Q: The target is the bacterial E2 family protein E: MNARIEAELGLLRLHYDEAEYVHTGGLHWFRVGPLRTPENWSPDAIPAVFSVTEGHPGAVPYGFYVPADLTFNGKPPSEHPAPHQPPFAGKWRFLSWQAVGWRPTADISTGSNLWGWVRSFVQRLREGQ

The starting minibinder is: NSHTFPPDSEMTPEERREKQAFQREQAREHKADIREAIRKKAANPSLSEEEKAAIRESLEAHLKGLDADEASPSYPYIVLAQN

This is the structural model for those sequences.
Amino acid sequence: MNARIEAELGLLRLHYDEAEYVHTGGLHWFRVGPLRTPENWSPDAIPAVFSVTEGHPGAVPYGFYVPADLTFNGKPPSEHPAPHQPPFAGKWRFLSWQAVGWRPTADISTGSNLWGWVRSFVQRLREGQ
Amino acid sequence: NSHTFPPDSEMTPEERREKQAFQREQAREHKADIREAIRKKAANPSLSEEEKAAIRESLEAHLKGLDADEASPSYPYIVLAQN
């Protein structure tokens, strides 16, 4: 685990009760939660999974995984083909989500970081589907 | 169906104001969450006073970083995302 990834995981652990990390397949994998789901989603709290490449923090994060049993108004959300299989137990559905204005700095405390990325997942769910 | 803004060079004045308002709201929410994390850790009986002090220092550094980001006219703090 490189110094940046250690800082990212540390910051996530300050804010989320669950923050797991696995480095496999050339990817840095994170499982974080619970995240509160918006109105009309069930269950009302979920984990989320995402990965970043070895190019992190320079490479822009893309997409995240939610539990496959997550529903909006009783139906599963539209999913995108998953680029990879998460290394965490459970069944997962991949949702497209693109970071825009991604501007990391050397200091974890300024600019874009994975804490901000995870916070944006709720916005994806608020948009429905 | 997302918070998508055109490139800065293509924004109308109204779109620029909307982006800035969105960024300020996100910054406000981010700071509130960090302050809540400080309160929760300070109240955690499983942490030593030394651990509590180190955690507070880290979270206060993050708050200071968010303030610096907000003060920069050319450096938006937040992650904007879209599907």

A: Every structure and every effect on binding here is a computational judgment from a structure prediction model, not a measurement.

Q: The first round is H62M/A81K. The binder's His62, in helix 2, rests against the target's Leu11, Ser109 and Trp115, and its loop residue Ala81 against Trp97. What happens?

A: The pair is predicted to diminish binding sharply, so the starting design remains the incumbent. The variant cannot be placed reliably on the target, and this round alone cannot say which swap is responsible.

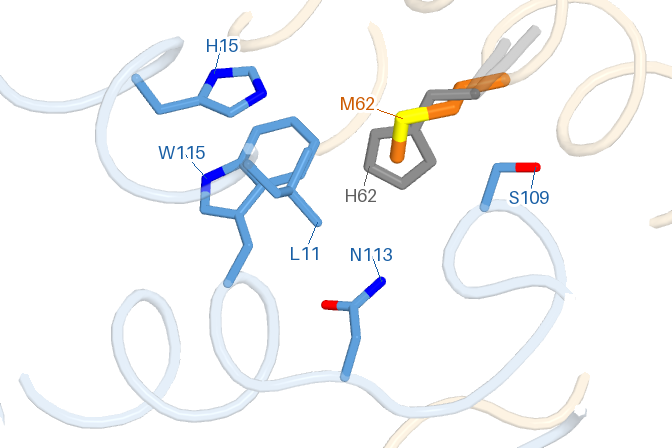
H62M near target Leu11, Ser109 and Trp115, with the old side chain gray, the new one orange and target residues blue. Throughout, dashed lines are the polar contacts of just the one model drawn; the description keeps to bonds found in a majority of the models.

Q: What about K41H? Lys41, in the binder's helix 1, lies against target Leu14.

A: It is a large predicted gain and becomes the incumbent. His41 still touches Leu14 and adds a hydrogen bond to its backbone, so a compact ring able to do both probably suits this spot better than a flexible lysine. Elsewhere, binder Glu29 and Lys40 form salt bridges with target Arg119 and Asp17 respectively, and binder Val79 meets Gly116, while binder Leu59 leaves His15.

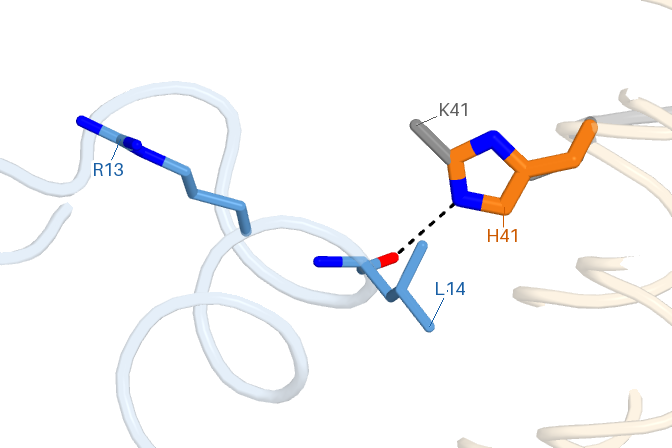
K41H beside target Arg13 and Leu14.

Q: With His41 kept, how does H62M fare alone? His62 still contacts target Leu11, Ser109 and Trp115.

A: Predicted affinity decreases greatly, and no dependable binding arrangement emerges. This patch mixes nonpolar side chains with a hydroxyl, and may need histidine's flat, polar ring, which methionine cannot imitate.

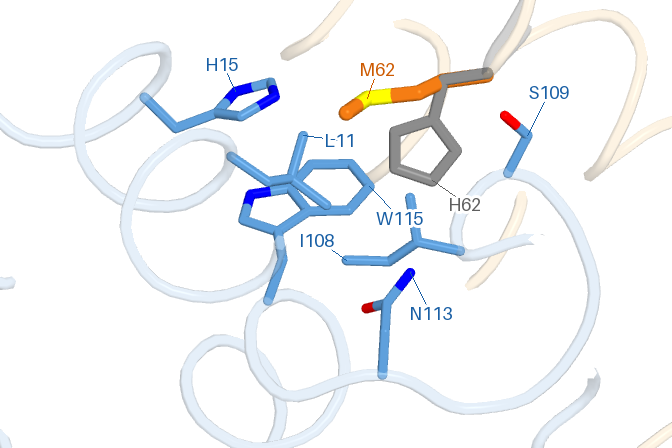
H62M overlaid on the incumbent's pose, near target Leu11, Ser109 and Trp115.

Q: Next is Q26L/L80F. Gln26 in helix 1 grazes target Gln123. Leu80, in the binder's tail loop, leans on target Val100, and their backbones share a hydrogen bond.

A: The score is essentially unchanged, and the incumbent stays. Leu26 brushes target Arg119, while Phe80 makes only light contact from Trp97 through Val100. The binder's Glu29 loses its salt bridge, and its Val79 leaves Gly116 and Trp117. The contacts don't explain why these losses cost so little.

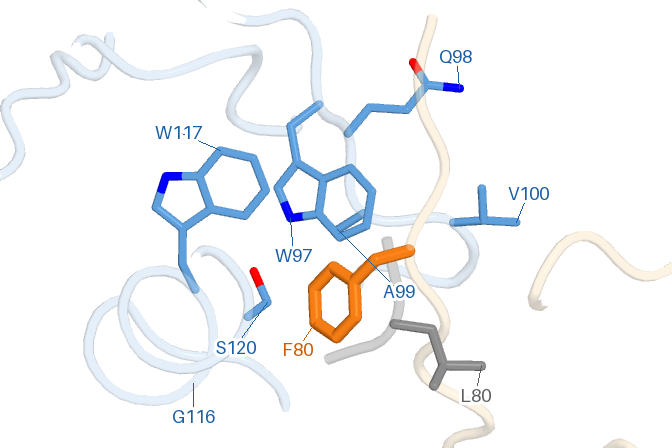
L80F with target Trp97, Gln98, Ala99 and Val100.

Q: And L66F/L80D? Leu66 in helix 2 just reaches target Ser109, and Leu80 has its hold on Val100.

A: That is far inferior by the score, with no trustworthy placement of the binder. A charge beside nonpolar Val100 could be costly, as could a bulky ring at position 66, but the effects cannot be separated.

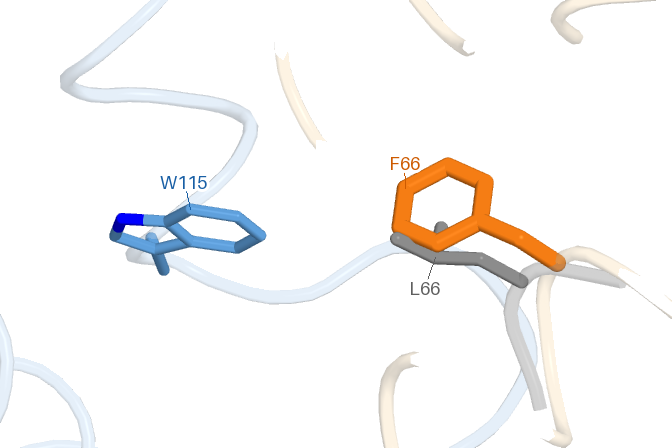
L66F overlaid on the incumbent's pose, near target Trp115.

Q: What does P76E/L80V do? The binder's loop residue Pro76 skims target Gly101 and Arg103, while Leu80 again starts against Val100.

A: It brings a large predicted loss. Glu76 makes a backbone hydrogen bond with Arg103, and Val80 sits among target Trp97, Gln98, Trp117 and Ser120 instead of Val100. Binder Ile78 replaces Val79 against target Trp102, and binder Glu29 and His30 lose their polar links to Arg119. The rearranged tail may be a poor trade for those bonds, though neither swap is isolated.

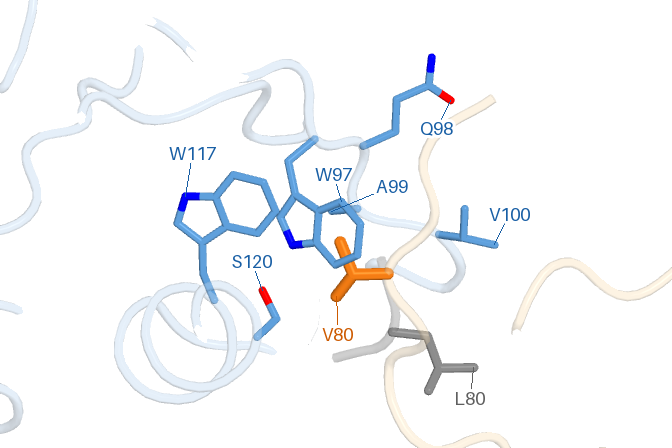
L80V among target Trp97, Gln98, Val100, Trp117 and Ser120.

Q: How about L80Q alone, replacing the leucine at target Val100 with a polar side chain?

A: It is computed to be unfavorable. Gln80 keeps the backbone hydrogen bond but no longer nestles against Val100, and binder Val79 gains target Ala99 while losing Trp117. Leucine's nonpolar bulk seems to contribute something beyond the backbone bond, which would also fit the tolerance of phenylalanine earlier.

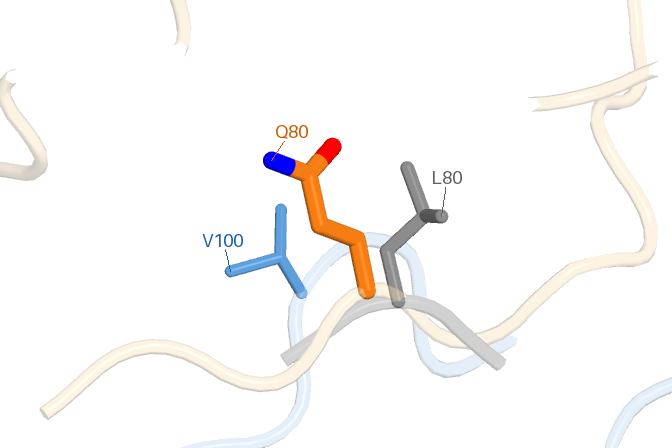
L80Q beside target Val100.

Q: Then L80P/A81S, where Leu80 contacts target Val100 and Ala81 contacts Trp97?

A: Predicted affinity decreases. The binder shifts, putting Pro80 against target Trp97 and Glu127, and Ser81 against Gln98. Binder Ser74, Pro76 and Ile78 gain contacts with Arg103, Gly111 and Ala99 respectively, but Val79 leaves target Trp102, Gly116 and Trp117. Proline has no backbone NH to donate and may disrupt the pairing with Val100, although the serine could share the blame.

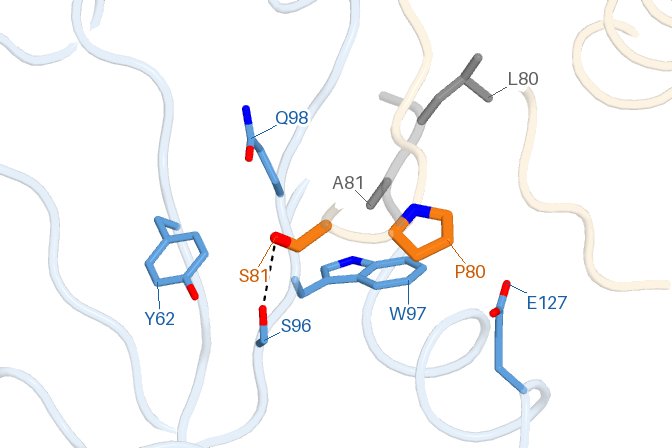
L80P/A81S near target Trp97, Gln98 and Glu127, with the old binder overlaid on the new pose.

Q: What about I55L? Ile55, in helix 2, presses against target Leu14.

A: It is predicted to diminish binding greatly. Leu55 only grazes Leu14, and binder His41 loses its close packing there too. The two isomers are similarly hydrophobic but branch at different carbons, so the fit around Leu14 probably depends on exact shape.

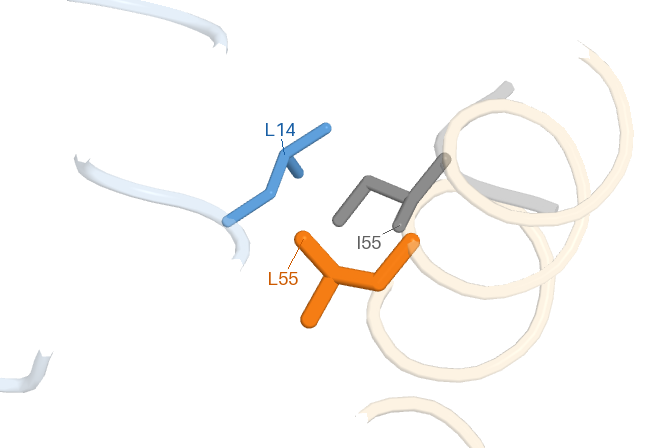
I55L beside target Leu14.

Q: Next comes E29D/A61G. Glu29 in helix 1 has the salt bridge to target Arg119, and Ala61 in helix 2 lightly touches Ser109.

A: The pair is computed to be strongly unfavorable, and the binder's position becomes uncertain. Aspartate keeps the charge with a shorter reach, and glycine tends to destabilize helices. Either could matter.

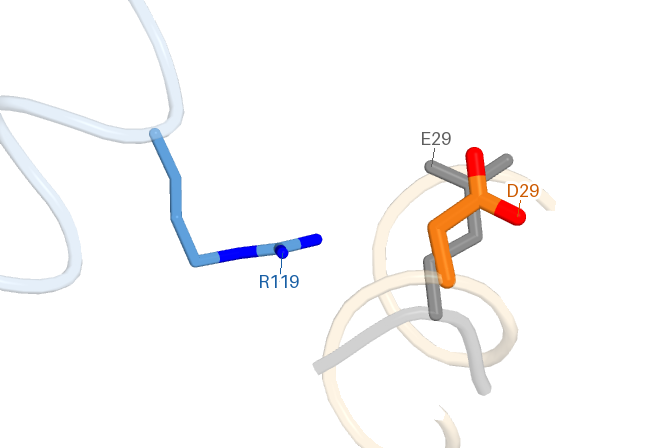
E29D beside target Arg119.

Q: And H30M/G65A? His30 in helix 1 lies against target Trp115 and Arg119 and hydrogen-bonds to the latter. Gly65 in helix 2 brushes Ser109 and Thr110.

A: This is predicted to boost binding, and both swaps join K41H in the incumbent. Met30 covers Trp115 and Arg119 without the hydrogen bond, Ala65 keeps the same light contacts, and binder Asp69 loses its bond to the Gly111 backbone. Methionine may mold well to the tryptophan ring and arginine's carbon chain, while alanine may steady the helix. Neither can be credited alone.

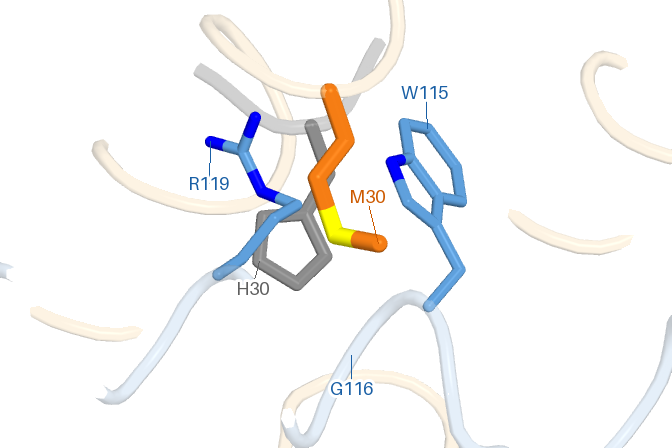
H30M with target Trp115, Gly116 and Arg119.

Q: What does H62M do on this incumbent, where His62 touches target Leu11 and Ser109?

A: It gives a large predicted loss. The binder docks differently, with Met62 against target Leu27 and His84. That relocation suggests histidine helps specify the original site.

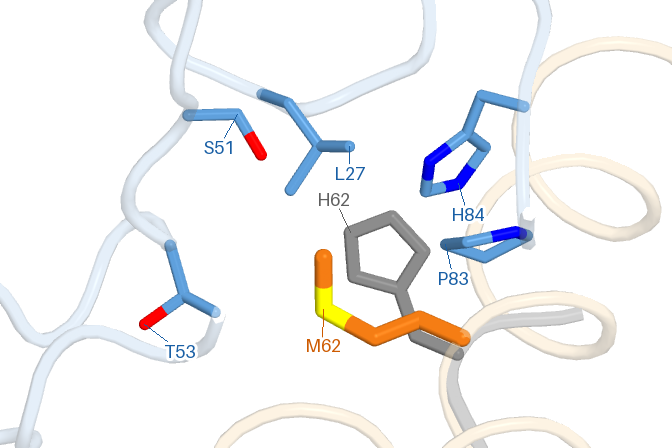
H62M near target Leu27 and His84, with the old binder overlaid on the new pose.

Q: And D33E/H62M? Asp33 in helix 1 forms a salt bridge with target Arg119, and His62 starts at Leu11 and Ser109.

A: The variant is far inferior by the score and finds no convincing placement. Given its effect alone, H62M is probably enough to account for this, so the round says little about Glu33.

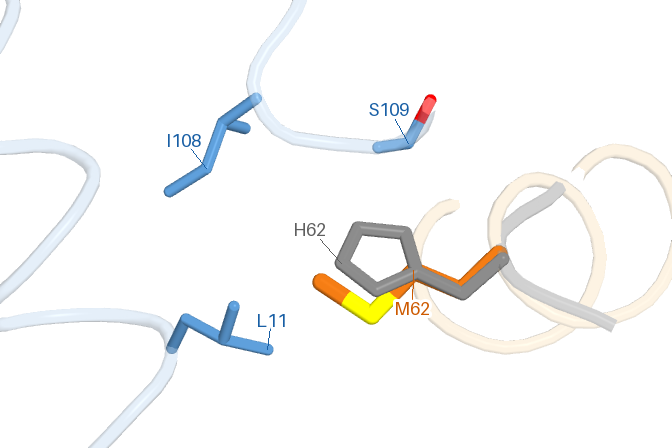
H62M overlaid on the incumbent's pose, near target Leu11, Ile108 and Ser109.

Q: How does S74D fare? Ser74, in the binder's loop, hydrogen-bonds to target Arg103.

A: Predicted binding stays about level, so the swap is not kept. Asp74 makes a salt bridge with Arg103, binder His62 gains target Ile108, and binder Asn83 hydrogen-bonds to Glu127. The cost of drawing charged groups out of water may offset the new attraction.

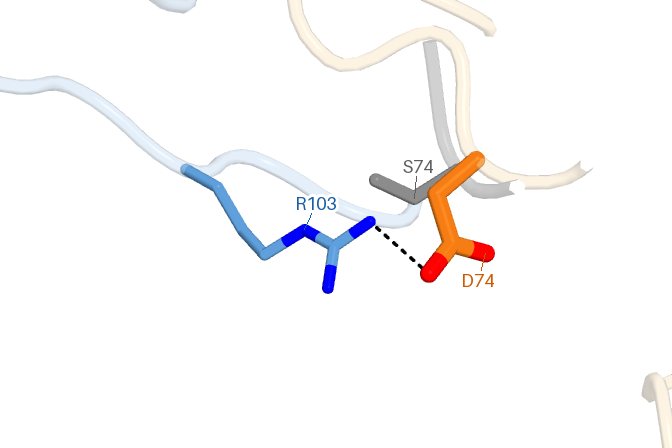
S74D beside target Arg103.

Q: What about D33E/S74P, changing both the aspartate paired with target Arg119 and the serine bonded to Arg103?

A: It roughly ties by the score, and the incumbent stands. Glu33 retains the salt bridge and also lies along Trp115 and Arg119, whereas Pro74 only skims Arg103. Binder Gln26 and Tyr77 gain hydrogen bonds to target Arg119 and Asn113 respectively. Both swaps may be tolerated, or their effects may cancel.

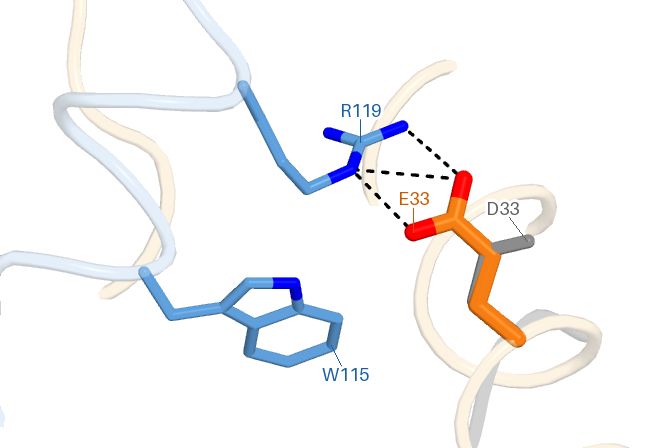
D33E with target Trp115 and Arg119.

Q: And H62M/S74P, starting from His62 at target Leu11 and Ser109, and Ser74 at Arg103?

A: Predicted affinity decreases steeply, and the complex has no reliable arrangement. Pro74 was tolerated alongside Glu33, so losing the histidine is the likelier cause.

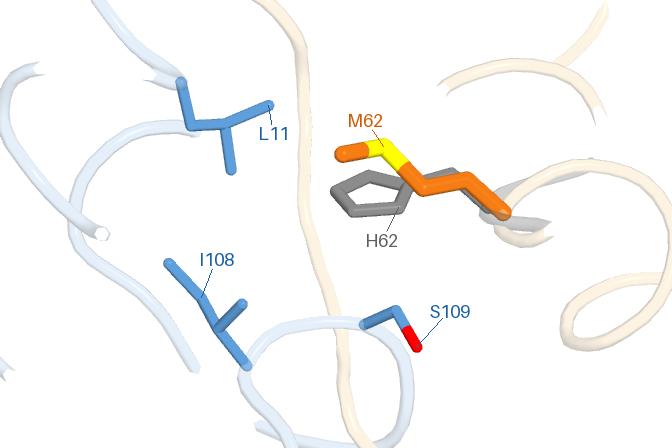
H62M superimposed on the incumbent's pose, beside target Leu11, Ile108 and Ser109.

Q: What happens with D33G, at the aspartate that pairs with target Arg119?

A: It is computed to be highly unfavorable, leaving the binder without a well-defined position. Glycine removes the charge and may loosen helix 1. Since the variant with glutamate kept both the salt bridge and its standing, an acidic side chain appears valuable here.

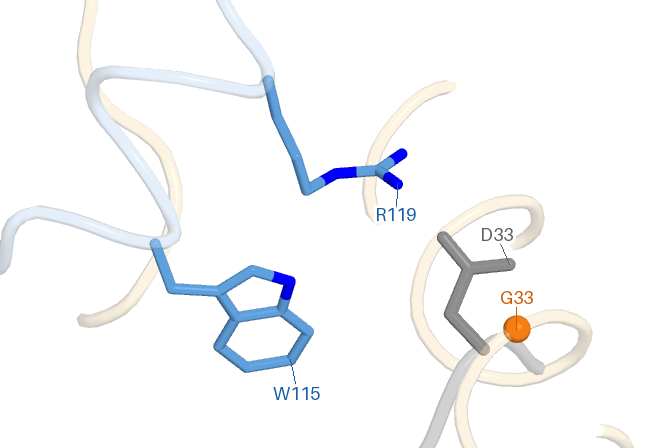
D33G near target Trp115 and Arg119.

Q: How about I78P/Q82P in the tail? Ile78 has no consistent target contact, while Gln82 rests on target Val100 and pairs backbone to backbone with Gln98.

A: It is a predicted loss. The binder shifts, with Pro78 against target Trp97 and Pro82 faintly touching His80. Binder Pro76 gives up its hydrogen bonds to Ser112 and meets Trp102, while Val79 moves from Trp102 to Val100. The prolines probably restrict the tail's shape and backbone pairing, though their individual roles are unresolved.

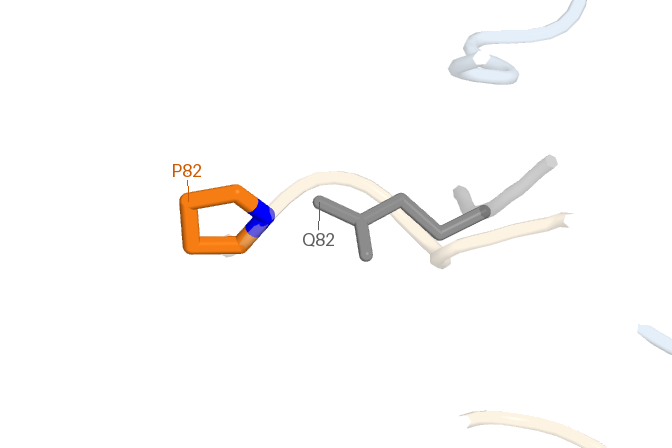
Q82P with the old binder overlaid on the new pose and no target residue near enough to draw.

Q: Which design is best overall?

A: The one carrying H30M/K41H/G65A, which is far superior to the start by the score and has a confidently predicted interface: NSHTFPPDSEMTPEERREKQAFQREQAREMKADIREAIRKHAANPSLSEEEKAAIRESLEAHLKALDADEASPSYPYIVLAQN

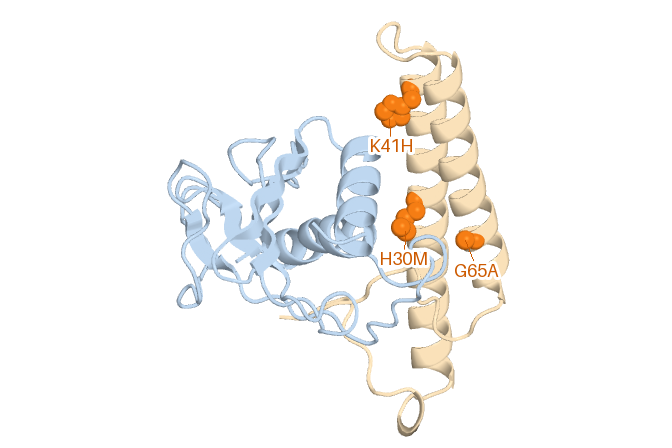
The whole final complex, with the target pale blue, the binder pale orange and the side chains from H30M/K41H/G65A as orange spheres.

Q: What does this target want from a binder?

A: The predictions favor a close fit around target Leu14, supplied by binder Ile55, Leu59 and a His41 that also bonds to its backbone, with Lys40 pairing with target Asp17 nearby. At target Trp115 and Arg119, they favor nonpolar contact from binder Met30 and Ile34, together with acids that reach the arginine: glutamate at 29, and aspartate or possibly glutamate at 33. Histidine is preferred at binder position 62, against target Leu11 and Ser109.

In the favored tail, Pro76, Leu80 and Gln82 pair with the backbones of target Ser112, Val100 and Gln98 respectively, while Val79 tucks against target Trp102, Gly116 and Trp117. A large nonpolar side chain seems best at binder position 80, and position 74 appears permissive.

The predictions argue against methionine at 62, leucine at 55, glycine at 33 and glutamine at 80. Less certainly, because those swaps come in pairs, they also discourage new prolines at 78, 80 and 82, and shortening Glu29 while placing glycine at 61.